The starting design is a 121-residue nanobody directed at the bacillithiol system protein YtxJ from Bacteroidota.

Target: MNWKNITSVTQLDDIIADNQVHAIFKHSTRCPVSSMAKRSLEFNEDLLPEGASIFYLDLIAHRDVSNAIAEKWNIRHESPQVLVIKGTEALYNASHENIDMADIAKFFSS

Starting design: EVQLVESGGGLVQPGGSLRLSCAASGFISSRKVMGWFRQAPGQEREFVAAILLRYGITDYSDSAEGRFTISRDNAKNTVYLQMNSLKPEDTGVYFCAREYARIDGGADDVWGQGTQVTVSS

The two are predicted to dock like this:
Amino acid sequence: MNWKNITSVTQLDDIIADNQVHAIFKHSTRCPVSSMAKRSLEFNEDLLPEGASIFYLDLIAHRDVSNAIAEKWNIRHESPQVLVIKGTEALYNASHENIDMADIAKFFSS
Amino acid sequence: EVQLVESGGGLVQPGGSLRLSCAASGFISSRKVMGWFRQAPGQEREFVAAILLRYGITDYSDSAEGRFTISRDNAKNTVYLQMNSLKPEDTGVYFCAREYARIDGGADDVWGQGTQVTVSS
């Protein structure tokens, strides 16, 4: 799996400015449900186009970034959660057992 | 509306094997995680193993890793726990559960009544 860590709020500004389709996975390292969601995404990584990656946020370590994500894309925080975004637009989100690469990967093909 | 019924418990000597079954009466979405938990007298309930029904992805506690295998048969609406190399410390009541995936500690779990496993010489 090609994870890209988000550790600061300024990285969100770079993601917005890029104006490409991105996914952000918000992970709680202390939660078994979040761990199973992460394993599920990794299990199906081949559904993503070659070279695609998912941004990763450690919710325990970076609450400030988590708060900023909810504000910038106007999506209520949940844990675990995945967002699919382009620029300032939230295209899709899913939480908990609804997190499935099959539903996310659809946004990466054009 | 979903009921979980465990079976397969019993008395076994150390080093022996048991296979637990958990039959579900009612619909369980393939997006759900099913699991096995156990509780020894005077102890808190502890995680043993989990399986994501849709993909068969498994997770195990440190004490179960290498000795226990969780599996499912979605057509029979049943989850299994194969327990090998059993030790006296594995003694307890084993519960099957369907976990509701609320991260904030949601209470929508469905639990079976448990099956007793006793490992003694």

Every structure and binding effect described here is computed, and none is measured. Numbering is sequential along each chain rather than by an antibody scheme, and residues are the binder's unless assigned to the target.

The nanobody sits on its CDR1 and CDR2 loops. In CDR1, Arg31 rests on target Glu97 and forms salt bridges with target Asp100 and Asp103, while Lys32 pairs with that same glutamate. Val33 and CDR2's Leu52 lie against target Met36. Further along CDR2, Arg54 and Tyr55 meet target Asp100, Ile57 covers the helix bearing target Phe43, and Thr58 makes a backbone hydrogen bond to target Arg39.

## Design 1: positions 52 and 101

Take isoleucine in place of Leu52, which touches target Met36, and histidine in place of Ala101, which has no steady partner. Does this pair raise predicted binding?

Prediction: It doesn't; it lowers it. No reliable pose emerges, so contacts cannot tell us which substitution is responsible.

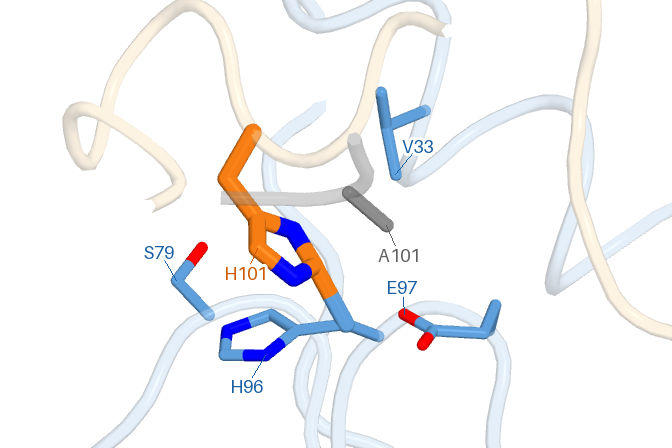
Histidine in place of Ala101, with the old side chain gray, the new one orange, and target Val33, Ser79, His96 and Glu97 blue. Each close-up shows one of several predicted models, with close polar atoms joined by dashes; the description keeps to bonds found in a majority of the models.

## Design 2: positions 50, 57 and 101

Now try histidine in place of Ala50, tyrosine in place of Ile57 and glutamine in place of Ala101. Ala50 grazes target Met36, and Ile57 lies across target Met36, Arg39, Ser40 and Phe43. Would you expect the target to be held more firmly than by the starting design?

Prediction: No, far less firmly. The pose is uncertain. All three side chains grow, so crowding is one possible cause.

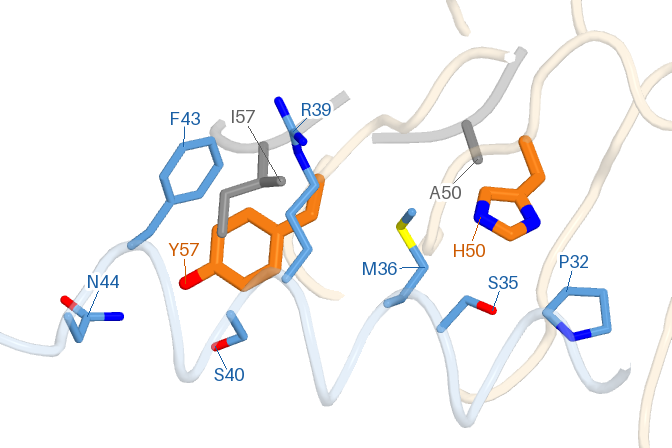
Tyrosine in place of Ile57 and histidine in place of Ala50, with target Met36, Arg39, Ser40 and Phe43.

## Design 3: position 55

Tyr55 leans on target Phe43, Asn44 and Asp100, hydrogen bonding to the last two. Does histidine in place of Tyr55 do anything to modelled binding at all?

Prediction: Yes, it weakens it. The binder cannot be placed with confidence, but the shorter histidine probably cannot match the reach of tyrosine's ring and hydroxyl.

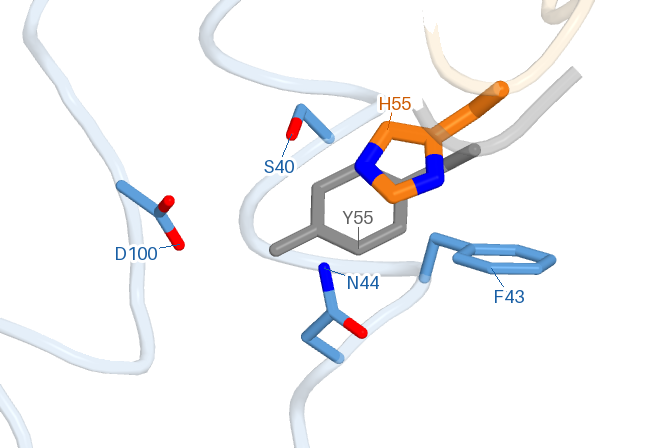
Histidine in place of Tyr55, with target Ser40, Phe43, Asn44 and Asp100.

## Design 4: positions 50 and 103

Ala50 only brushes target Met36, and Ile103 in CDR3 has no lasting contact. Is predicted binding preserved with tryptophan in place of Ala50 and tyrosine in place of Ile103?

Prediction: No, it's reduced. The two large rings may be hard to accommodate, though there is no dependable structure to check. The starting design remains the current lead.

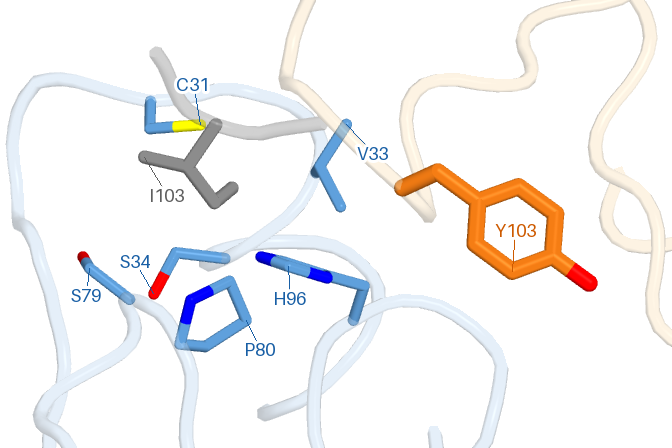
Tyrosine in place of Ile103, laid onto the earlier design's pose, with target Cys31, Ser79, Pro80 and His96.

## Design 5: positions 57, 103 and 109

Consider valine in place of Ile57, asparagine in place of Ile103 and tyrosine in place of Asp109. Of the old residues, only Ile57, on the helix, touches the target steadily. Would you say this raises computed binding?

Prediction: It does, by a wide margin, and this becomes the current lead.

The pose shifts and CDR3 engages. Asn103 rests on target Glu78 and makes a backbone hydrogen bond to target His77, with further hydrogen bonds to target His96 and the backbone of target Ser79. Val57 keeps target Met36, Arg39 and Phe43, while Tyr109 just reaches target Pro32.

Elsewhere, Glu99 meets target Pro32, Asp104 and Gly105 gain backbone hydrogen bonds to target Arg63 and Ser28 respectively, and Arg31 releases target Asp103. A small amide plausibly suits these polar target loops better than isoleucine does, but the three substitutions cannot be credited separately.

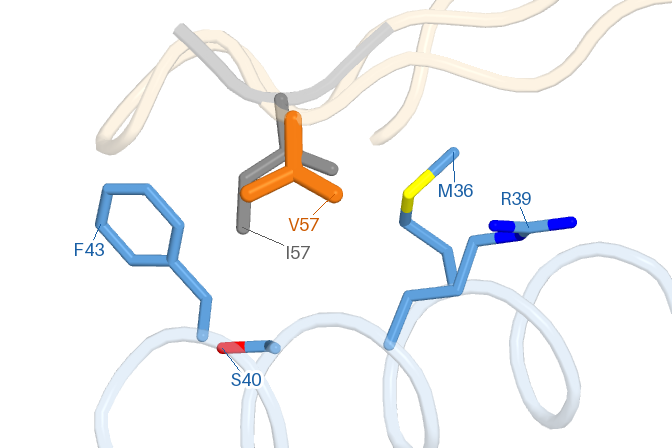
Valine in place of Ile57, with target Met36, Arg39, Ser40 and Phe43.

## Design 6: position 55

In the current lead, Tyr55 lies against target Phe43 and hydrogen bonds to target Asp100. I'm curious what you expect: does arginine in place of Tyr55 leave the target more firmly bound?

Prediction: No, much less firmly. Arg55 forms a salt bridge with target Asp100, but neither it nor Val57 now packs against target Phe43, and Leu52 leaves target Met36. The charge pair apparently cannot repay the lost nonpolar contact.

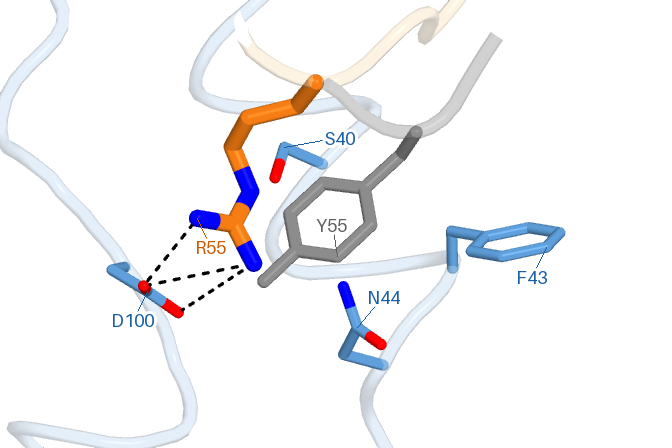
Arginine in place of Tyr55, with target Ser40, Phe43, Asn44 and Asp100.

## Design 7: positions 31, 51 and 103

Arg31 engages target Glu97 and Asp100, Ile51 skims target Met36, and Asn103 bonds to the target's loops. Does predicted binding change at all with glutamine in place of Arg31, tryptophan in place of Ile51 and arginine in place of Asn103?

Prediction: Yes, it weakens sharply. Losing the asparagine's hydrogen bonds could contribute, but with three substitutions and no trustworthy pose, the cause stays open.

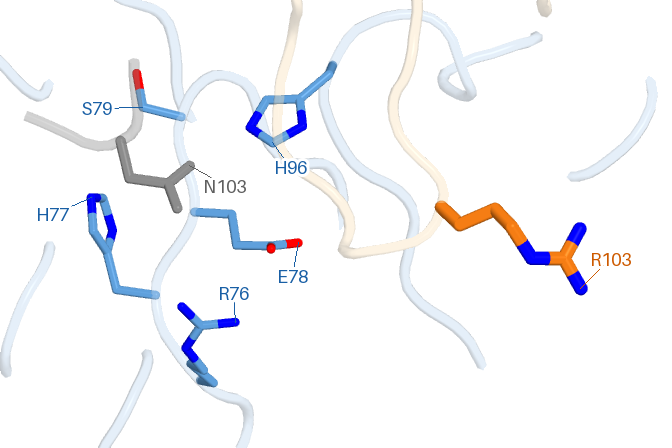
Arginine in place of Asn103, laid onto the earlier design's pose, with target His77, Glu78, Ser79 and His96.

## Design 8: positions 31 and 55

Arg31 and Tyr55 both hold target Asp100. Is modelled binding preserved with proline in place of Arg31 and alanine in place of Tyr55?

Prediction: No, it's reduced. Pro31 hardly reaches target Glu97, Ala55 has no stable contact, and Ala101 and Asn103 lose target His96. Removing two partners of target Asp100, along with the ring against target Phe43, is a likely explanation.

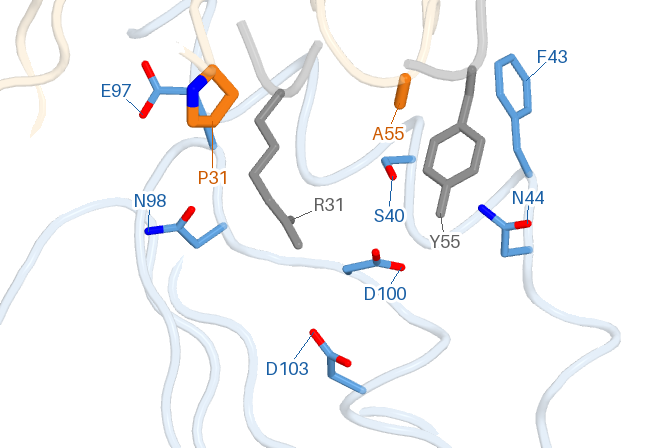
Alanine in place of Tyr55 and proline in place of Arg31, with target Phe43, Glu97 and Asp100.

## Design 9: position 104

Asp104 makes a backbone hydrogen bond to target Arg63. Does asparagine in place of Asp104 raise predicted binding?

Prediction: It doesn't; it lowers it. The backbone bond survives, so the contacts do not explain the drop. Perhaps the negative charge is useful near the target's arginine.

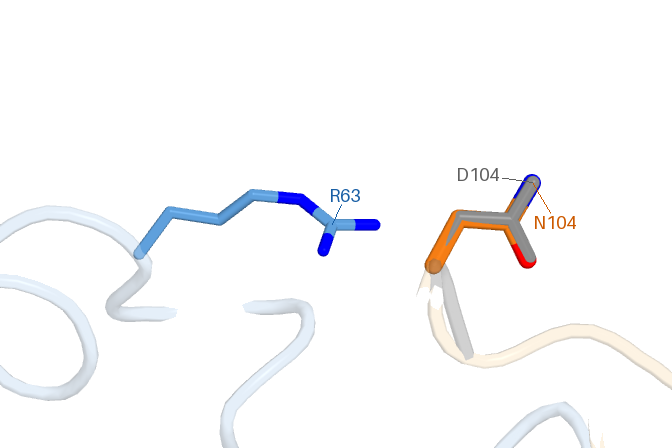
Asparagine in place of Asp104, with target Arg63.

## Design 10: positions 31 and 57

Arg31 pairs with target Asp100, and Val57 covers target Met36, Arg39 and Phe43. With asparagine in place of Arg31 and tryptophan in place of Val57, would you expect a firmer hold than the current lead's?

Prediction: No, a looser one. Asn31 hydrogen bonds to the backbone of target Glu97 but offers no salt bridge. Trp57 trades target Met36 for target Ser40, and Tyr55 loses target Asp100. The bulky ring may displace CDR2, though the missing charge could matter too.

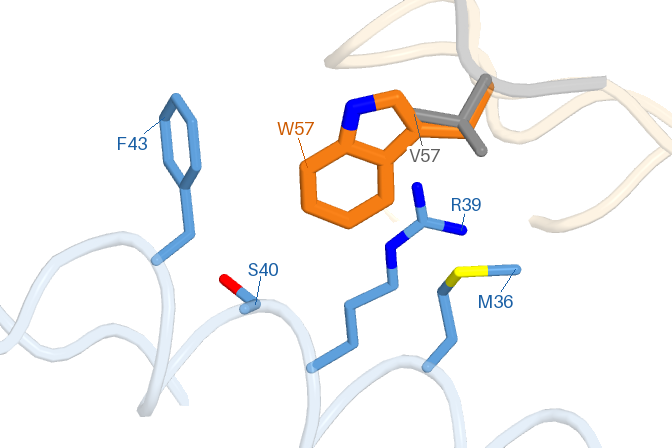
Tryptophan in place of Val57, with the old binder laid onto the new pose beside target Met36, Arg39, Ser40 and Phe43.

## Design 11: positions 55 and 100

Tyr55 spans target Phe43 and Asp100, while Tyr100 lightly touches target Val33 and Glu97. Do tryptophan in place of Tyr55 and alanine in place of Tyr100 do anything to computed binding?

Prediction: Yes, they weaken it greatly. No convincing pose is available to show why, and either lost tyrosine could be responsible.

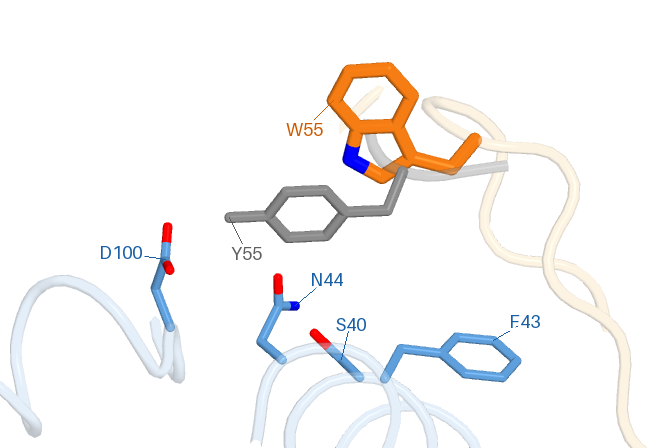
Tryptophan in place of Tyr55, with target Ser40, Phe43, Asn44 and Asp100.

## Design 12: position 32

Lys32 lies against target Glu97 and forms a salt bridge with it. Is predicted binding preserved with alanine in place of Lys32?

Prediction: Preserved and greatly improved, making this the current lead. Ala32 only grazes target Glu97, but Arg98 takes over the salt bridge, and binder Val33 gains contact with target Val33. Removing the long lysine seems to admit another partner for the glutamate and allow a closer fit.

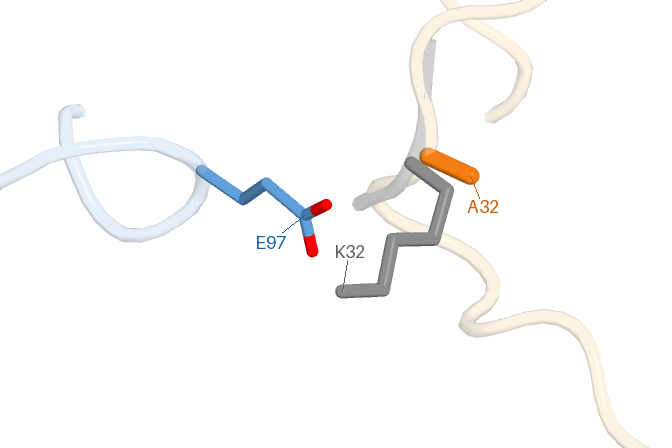
Alanine in place of Lys32, with target Glu97.

## Design 13: positions 100 and 104

Tyr100 now brushes target Cys31 and Val33, and Asp104 still bonds to target Arg63. Would you say valine in place of Tyr100 and serine in place of Asp104 raise modelled binding?

Prediction: They don't; they lower it steeply. Neither new residue keeps steady contact, and Asn103 loses its bonds to target His77 and Ser79. One or both old residues may help hold CDR3 in shape.

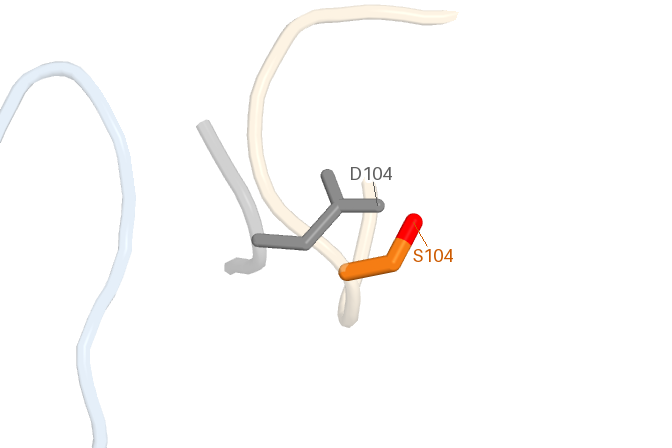
Serine in place of Asp104, with the old binder laid onto the new pose and no target residue close enough to draw.

## Design 14: position 33

Binder Val33 nestles against target Val33 and Met36. What is your expectation for tyrosine in place of Val33: is the target bound more firmly than by the current lead?

Prediction: No, far less firmly. Tyr33 keeps both partners and adds target Glu97, but Leu52 loses target Met36 and Glu99 loses target Pro32. The larger ring probably wedges the neighbouring surfaces apart.

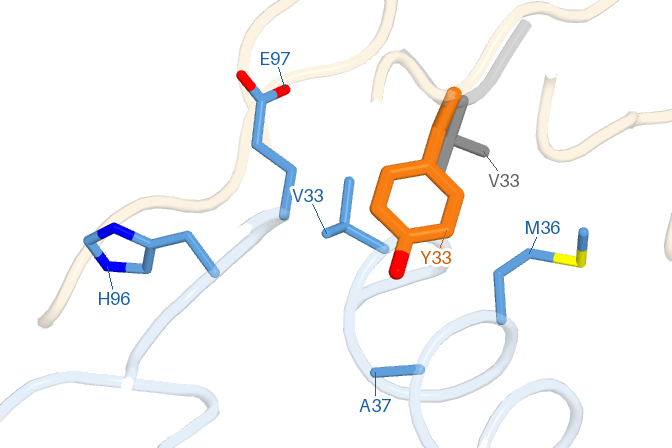
Tyrosine in place of binder Val33, with target Val33, Met36 and Glu97.

## Design 15: positions 57 and 109

Val57 sits on target Met36, Arg39 and Phe43, and Tyr109 now rests on target Pro32. Do proline in place of Val57 and tryptophan in place of Tyr109 affect predicted binding at all?

Prediction: Yes, they weaken it severely. Trp109 retains target Pro32, whereas Pro57 keeps only target Phe43. Reduced coverage of the helix may outweigh the hydrogen bonds gained elsewhere, although neither substitution is tested alone.

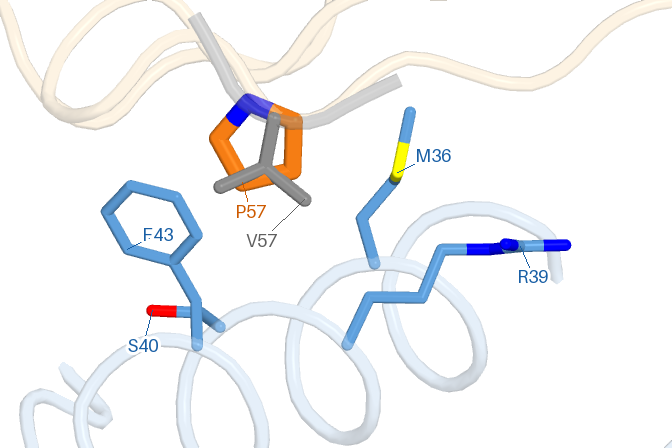
Proline in place of Val57, with target Met36, Arg39, Ser40 and Phe43.

## Design 16: positions 54 and 99

Arg54 forms a salt bridge with target Asp100, and Glu99 leans on target Pro32. Is computed binding preserved with leucine in place of Arg54 and isoleucine in place of Glu99?

Prediction: Preserved and improved, so both are kept. Leu54 scarcely contacts target Asp100, while Ile99 covers target Pro32 and Val33. Isoleucine plausibly suits this nonpolar patch better than glutamate, though either substitution could supply the gain.

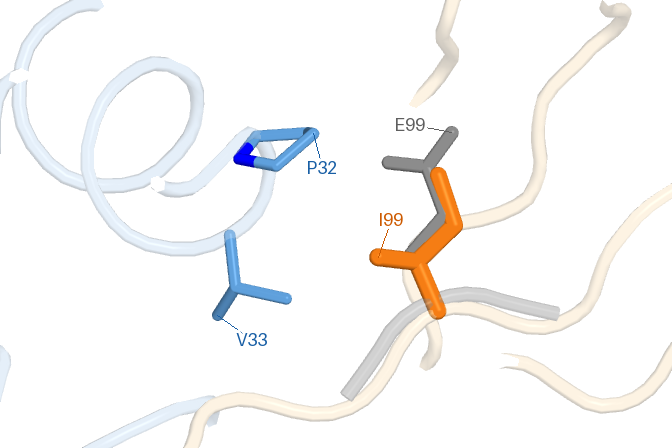
Isoleucine in place of Glu99, with target Pro32 and Val33.

## The final design

Design 16 ranks best overall, with predicted binding far above the start and a confidently modelled interface. It carries Ala32, Leu54, Val57, Ile99, Asn103 and Tyr109.

Final design: EVQLVESGGGLVQPGGSLRLSCAASGFISSRAVMGWFRQAPGQEREFVAAILLLYGVTDYSDSAEGRFTISRDNAKNTVYLQMNSLKPEDTGVYFCARIYARNDGGADYVWGQGTQVTVSS

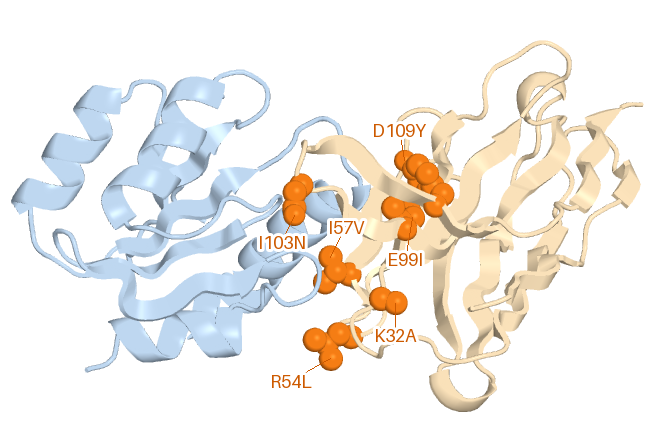
The whole final complex, with the target pale blue, the binder pale orange and the side chains that differ from the start as orange spheres.

## What does this target want?

The predictions favor modest nonpolar side chains along the target helix from Pro32 to Phe43, supplied by the binder's Val33, Leu52, Val57, Ile99 and Ala101. At position 55 they favor tyrosine, which both lies against target Phe43 and hydrogen bonds to target Asp100.

Around that core, they favor matched polar partners: Arg31 with target Asp100, Arg98 with target Glu97, and Asp59 with target Arg39. In CDR3, the preferred arrangement has a small amide at 103 facing target His77, Ser79 and His96, followed by aspartate and glycine making backbone hydrogen bonds.

The predictions argue against bulk at 33, replacing Tyr55 and neutralizing Asp104. Less directly, because they come with other substitutions, large rings at 50 or 57 and proline at 57 are also disfavored. Nor is every salt bridge worth keeping: the best predicted binder has a small residue at 32 and an uncharged one at 54.